Interviewer: The target is a DUF427 domain-containing protein from Arthrobacter.

Target sequence: MGVRIRDLLGRHLGELRYEPTAKRIRGMLDGQTLFDSRKALLVWEPRRVLPTYAVPVGDVSCELVPEASPPAEAGPDQPIELPDVATSAPLLSPTVPFRVHAGAGVALKARMPGSAAAAEAFRPDDADLRDYVIFSFDSLDAWLEEDEEIIGHPRDPYWRVDRRRSSLEVELRLDGHTLASTNRPLLVFETMLPVRYYFPADAVRVTLVPSETRSICPYKGRARYWNVELPEKTYPDLAWTYAEPFIETADLQGLVCFYEERADLLLDGVPQPRRRTPWS

Starting minibinder: GDDYGYGSDDPPKTELEKKVAKKLKALVDKALPDNPELRKKAKRLINEVGRRSSDDNLRLFLKHPEFMARKAVREAKTGYIDEYFLPFLFSR

Structure prediction before any mutation:
Amino acid sequence: MGVRIRDLLGRHLGELRYEPTAKRIRGMLDGQTLFDSRKALLVWEPRRVLPTYAVPVGDVSCELVPEASPPAEAGPDQPIELPDVATSAPLLSPTVPFRVHAGAGVALKARMPGSAAAAEAFRPDDADLRDYVIFSFDSLDAWLEEDEEIIGHPRDPYWRVDRRRSSLEVELRLDGHTLASTNRPLLVFETMLPVRYYFPADAVRVTLVPSETRSICPYKGRARYWNVELPEKTYPDLAWTYAEPFIETADLQGLVCFYEERADLLLDGVPQPRRRTPWS
Amino acid sequence: GDDYGYGSDDPPKTELEKKVAKKLKALVDKALPDNPELRKKAKRLINEVGRRSSDDNLRLFLKHPEFMARKAVREAKTGYIDEYFLPFLFSR
Repeated sequence: MGVRIRDLLGRHLGELRYEPTAKRIRGMLDGQTLFDSRKALLVWEPRRVLPTYAVPVGDVSCELVPEASPPAEAGPDQPIELPDVATSAPLLSPTVPFRVHAGAGVALKARMPGSAAAAEAFRPDDADLRDYVIFSFDSLDAWLEEDEEIIGHPRDPYWRVDRRRSSLEVELRLDGHTLASTNRPLLVFETMLPVRYYFPADAVRVTLVPSETRSICPYKGRARYWNVELPEKTYPDLAWTYAEPFIETADLQGLVCFYEERADLLLDGVPQPRRRTPWS
Repeated sequence: GDDYGYGSDDPPKTELEKKVAKKLKALVDKALPDNPELRKKAKRLINEVGRRSSDDNLRLFLKHPEFMARKAVREAKTGYIDEYFLPFLFSR
């Protein structure tokens, strides 16, 4: 009997998951190195979709002080919706801070000598990870993989951002207006996410007004957003462009993508049902 | 806006928005005693988040106010919002 890989992943999202890395991982706080390790683990805490790093206790160069932590919520206040994925437990949304842990362990404050600055850490009560310390990605000033500073969160080595040129006819409509239409979209297939349809700029049929909103993706790079102006209404941040994509996704540069879950999508002339996503 | 940072000078309007803004701005002041320009940017971001977040999300922000204040400071510094966090800030 076959198993959908997506369902296999969904069954384990309630568990502590880890993957050893050969990369040198360093964390910096207040001009000092908290840890420097070639024996790090990429770690997903129970009910979290995004990973961080854990390092062996012996590679930590700071004081680790136990602290109290809030109990994990029984259910999600703001669940992450992963379309077409059955999950074994409700997922913690990004609004739930690192110091809220669904798994057993000891929450820690990581303090540097001679500094008032502190990082958040966690020592899981787990047979495989009991000699490791998990660090909050957001509580450090910088993270290095080898000699490169990384942003957002560590990349998941099994997360794909797959881009393909297509002759699929794609049209987006909203409030009786065509937002964009092309038969040469760039399709983006991202692990556990619905397909995104990137339009050549000349395929856009409505007024796009620059927004002040800027976002970052650790896989795709830096995006700027557009407000969509229709005669009846302006839709803030309905579209984006990766003006500064990473080299791995350089083919995104200058293309326009919309939140299609907020519009009417037609593929080869066939209306599609609106999907729910975390961005609905 | 009228500078390089995201945000708004418009004050919060509802009682819940005022409560969130007061709490988060006090934490920003505590975190950034010697950087008035970054404080201003973080507070402008807090105003915009308050206006564009649902009441349910505003209540979540009050549940973890130190975390949210740190996010506002970090995003004001970098000028960028994590794309996975964006829908929870601007949930309208």

Designer: All structures and binding outcomes here are computed predictions, not measurements.

Interviewer: In the first trial, what does the binder swap Glu48Arg do to predicted affinity?

Designer: It raises it. Glu48, in helix 2, has no steady target contact. Arginine lies against the target's Glu212 and Thr213, hydrogen-bonding to the latter, and binder Arg44 gains a salt bridge to Glu212. Positive charge probably suits this acidic patch. This design becomes the template for further swaps.

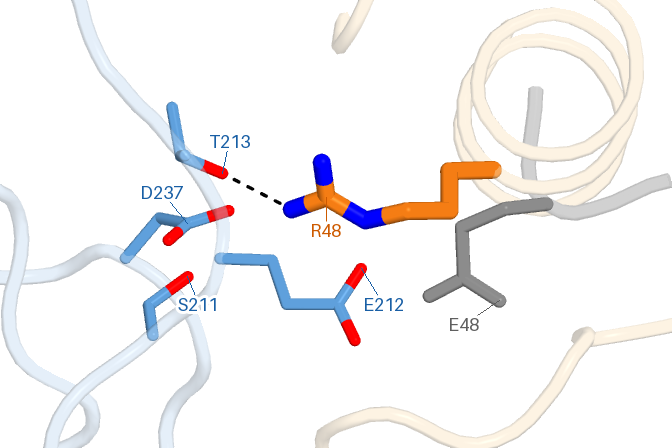
Glu48Arg near target Glu212 and Thr213, with the old side chain gray, the new one orange and target residues blue. Here and below, any dashes link polar atoms that lie close in one sampled model; a bond that most other predictions lack is treated as absent in the text.

Interviewer: Does Tyr80Ser push expected affinity up or down?

Designer: Down. This loop tyrosine rests on the target's Arg214, Ser215, Ile216 and Arg222. Serine keeps most of those neighbors and hydrogen-bonds to Arg222, but presumably cannot replace the ring's broad surface. Tyr80 stays.

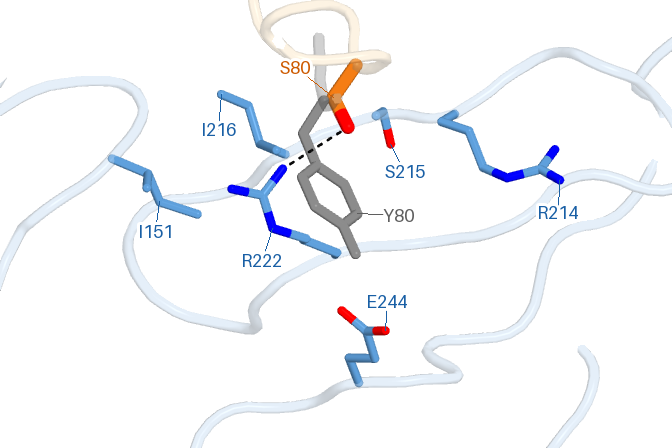
Tyr80Ser beside target Arg214, Ser215, Ile216 and Arg222.

Interviewer: Does Arg70Glu improve modeled binding, or is it a liability?

Designer: It's a liability. Arg70, in helix 4, forms a salt bridge with the target's Glu120. Glutamate finds no lasting partner and may be repelled, so the template keeps arginine.

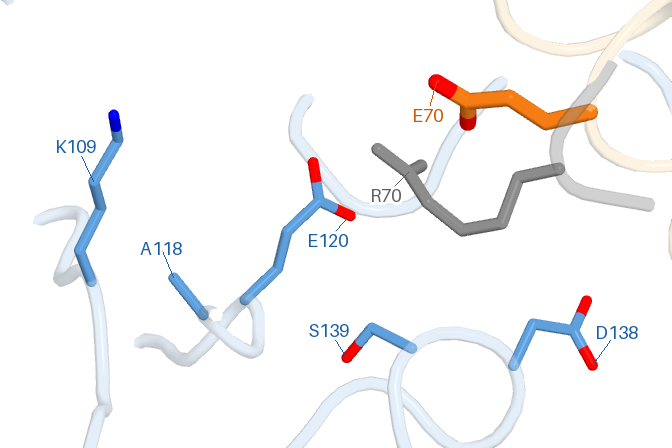
Arg70Glu with target Glu120, Asp138 and Ser139.

Interviewer: Describe the change in predicted affinity from His64Ile.

Designer: It falls sharply, and the swap is dropped. His64, in the loop before helix 4, sits against the target's Pro97. With isoleucine, the binder cannot be placed reliably, so the cause is uncertain. A flat ring may fit the proline better than a branched chain does.

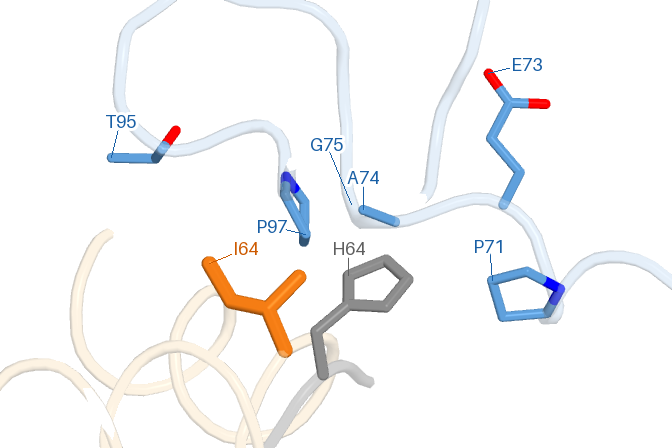
His64Ile near target Thr95 and Pro97.

Interviewer: Explain what Asp82Thr does to computed binding.

Designer: It impairs it. Loop residue Asp82 touches the target's Gly152 and hydrogen-bonds to His153. Threonine keeps the glycine contact but loses that bond, which likely explains the decline. Asp82 stays.

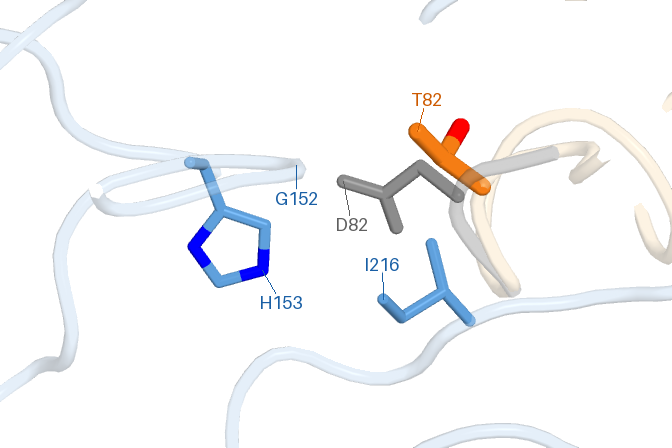
Asp82Thr beside target Gly152 and His153.

Interviewer: Is Asn57Leu predicted to make the binder stickier?

Designer: No, far less sticky. Asn57, in helix 3, only grazes the target's Gln78. Leucine settles against target Thr95 instead, the binder shifts, and its Asp82 and Tyr84 lose touch with target Gly152 and Val49. The new hydrophobic contact may come at the expense of the wider fit. The template is unchanged.

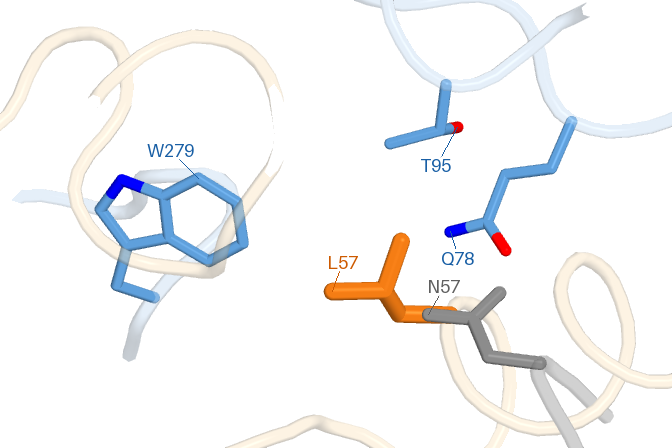
Asn57Leu with target Gln78 and Thr95.

Interviewer: What does Asp82Phe do to predicted affinity?

Designer: It reduces it. The ring nestles against the target's Ile151, Gly152 and Ile216, but the hydrogen bond to His153 disappears, as it does with threonine. The binder also moves, and its Glu83 loses a salt bridge to target Lys220. Extra packing apparently cannot repay those polar losses, so aspartate remains.

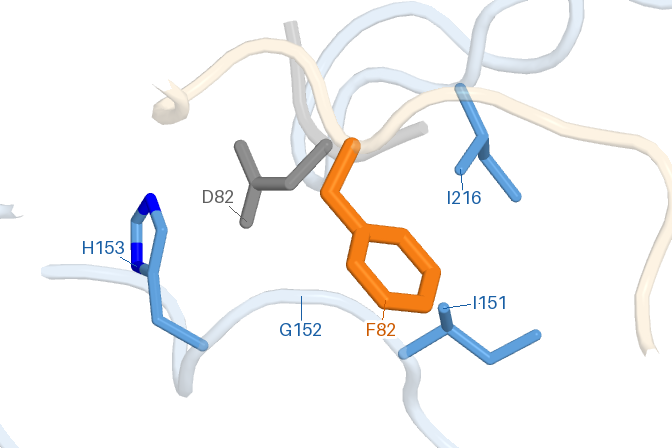
Asp82Phe among target Ile151, Gly152, His153 and Ile216.

Interviewer: Which way does Arg52Leu push expected affinity?

Designer: Steeply down. Arg52, in helix 2, pairs with the target's Asp237. Leucine has no charge to offer and holds no target contact. The binder's Arg92 also ends up near target Arg262, a possible repulsion. Arg52 stays.

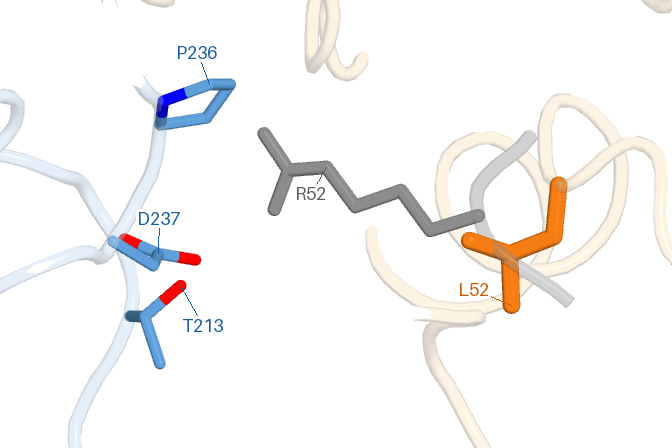
Arg52Leu near target Pro236 and Asp237.

Interviewer: Is Ile81Lys an improvement or a liability for modeled binding?

Designer: A serious liability, and it is not kept. Loop residue Ile81 makes backbone-to-backbone hydrogen bonds with the target's strand at Arg214 and Ile216. The lysine variant has no trustworthy placement. Perhaps isoleucine's branching favors the extended backbone, or lysine's charge is unwelcome near Arg214, but both are inferences.

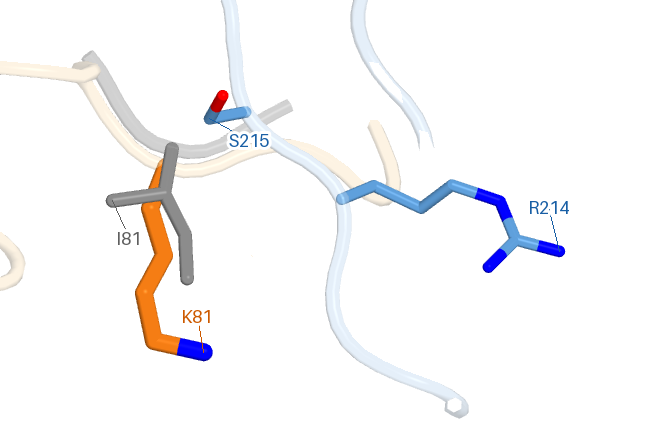
Ile81Lys beside target Arg214 and Ser215.

Interviewer: How does predicted affinity change with Leu60Pro?

Designer: It falls. Leu60, in helix 3, brushes the target's Thr95, while proline leans on target Gln78. That exchange explains little, but proline lacks a backbone amide hydrogen and may strain the helix. Leu60 stays.

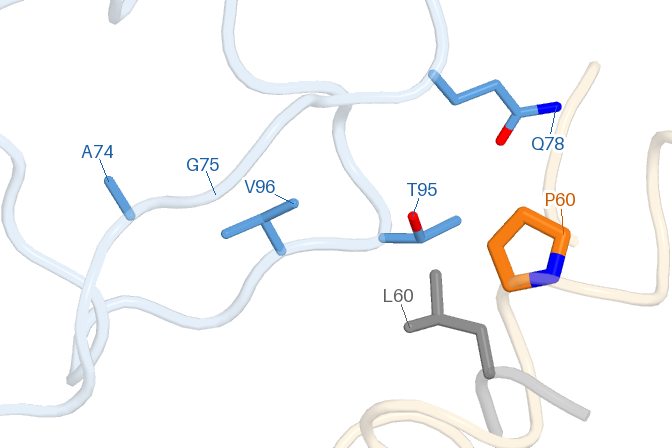
Leu60Pro with target Gln78 and Thr95.

Interviewer: Explain the effect of His64Met on computed binding.

Designer: It badly impairs it. As with isoleucine, no dependable complex emerges to compare with histidine's packing on target Pro97. Neither a branched nor a flexible hydrophobic chain substitutes, suggesting that histidine's ring shape or polarity matters. The template keeps it.

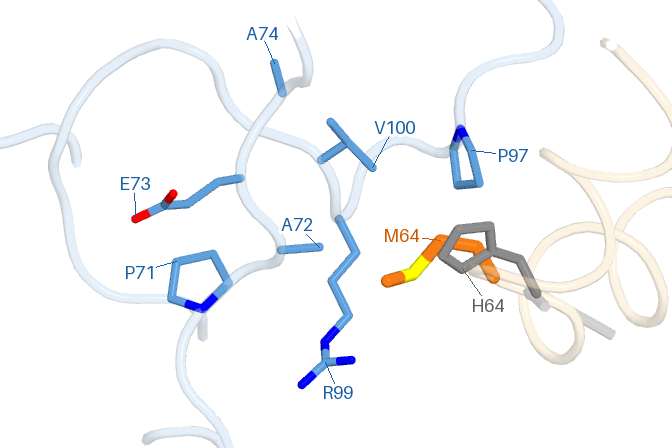
His64Met near target Glu73, Pro97 and Val100.

Interviewer: Is the binder expected to be stickier with Arg52Ala?

Designer: No, less sticky, though the drop is milder than with leucine. The salt bridge to target Asp237 is again lost. This time binder Tyr6 picks up contacts with target Thr213, Tyr225 and Asp237, which may partly compensate. Arginine remains.

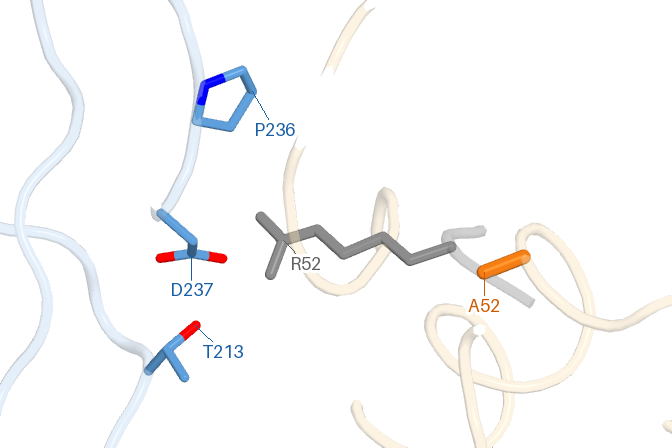
Arg52Ala with target Thr213, Pro236 and Asp237.

Interviewer: What does Phe90His do to predicted affinity?

Designer: It reduces it greatly. Phe90, in the binder's tail, lies against the target's Thr213 and Asp237. Histidine gives up both and makes only glancing contact with target Arg262. The smaller, more polar ring probably covers that surface poorly. Phe90 stays.

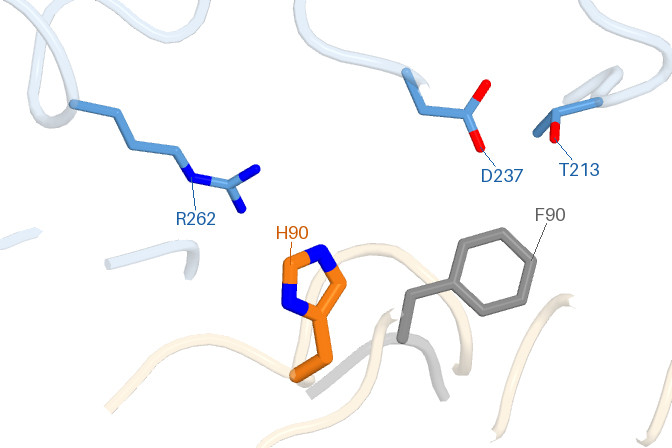
Phe90His with target Thr213, Asp237 and Arg262.

Interviewer: Does Leu45Phe move expected affinity up or down?

Designer: Up. Neither side chain at this helix 2 position has a steady target contact, so the effect looks indirect. Binder Tyr4 now packs against target Ser211 and Glu212, and binder Arg52 against target Pro236, although binder Asp82 leaves target Gly152. The larger ring may adjust the binder's own packing. This becomes the new template.

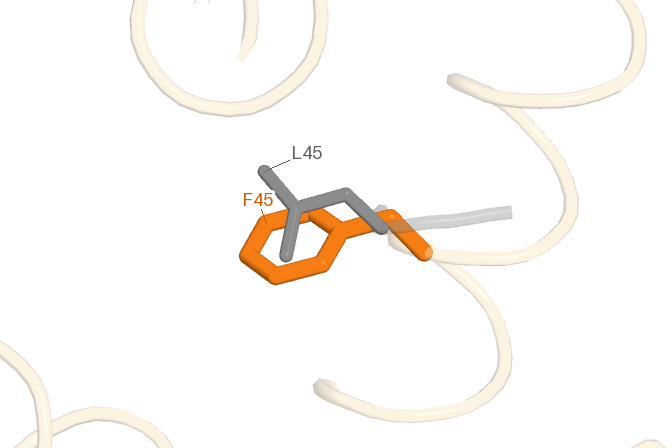
Leu45Phe, with no target residue close enough to be drawn.

Interviewer: Does Gly5Thr help modeled binding, or is it a liability?

Designer: Neither; it's about neutral. Gly5, in the N-terminal loop, has no lasting contact, and threonine merely skims the target's Pro210, probably too lightly to matter. The template keeps glycine.

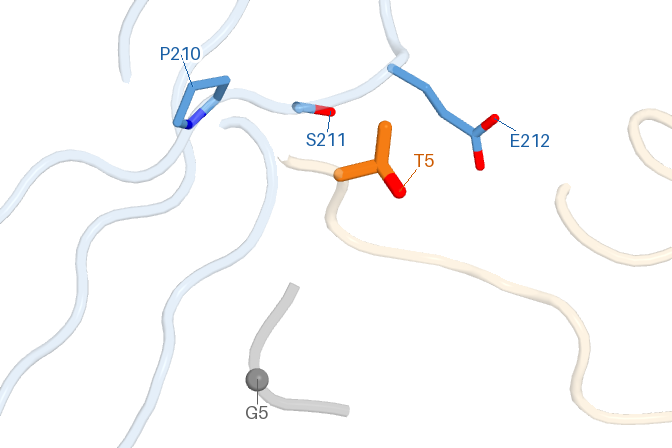
Gly5Thr near target Pro210, Ser211 and Glu212, with the old binder laid onto the new pose.

Interviewer: Which design comes out best overall?

Designer: The one carrying Glu48Arg and Leu45Phe. It is predicted to bind far better than the start, with a confidently modeled interface.

Final sequence: GDDYGYGSDDPPKTELEKKVAKKLKALVDKALPDNPELRKKAKRFINRVGRRSSDDNLRLFLKHPEFMARKAVREAKTGYIDEYFLPFLFSR

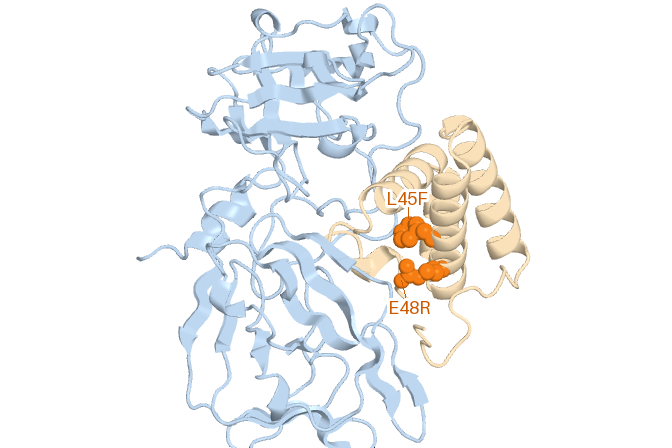
The whole final complex, with the target pale blue, the binder pale orange and side chains that differ from the start as orange spheres.

Interviewer: What does this target want from a binder?

Designer: The predictions favor positive side chains facing its acidic residues: binder Arg44 and Arg48 at target Glu212, Arg52 at Asp237, Arg70 at Glu120 and Lys71 at Asp138. They also favor a loop running along the target's strand from Arg214 to Cys217, with the binder's Tyr80 supplying a broad ring, Ile81 and Glu83 pairing backbones, and Glu83 reaching target Lys220.

Rings suit the target's prolines, with binder His64 and Phe67 on Pro97, and Tyr84, Phe85 and Phe88 on Pro94. Binder Phe45, Asp82 and Phe90 are also preferred over the alternatives tried, though none is a steady contact in the final model.

The predictions argue against removing or reversing the arginines' charges, shrinking Tyr80, replacing His64 with a hydrophobic chain, or placing lysine at binder position 81 or proline at 60. They also discourage trading polar residues for hydrophobic ones at binder positions 57 and 82, where new packing comes with a shifted binder and weaker expected binding.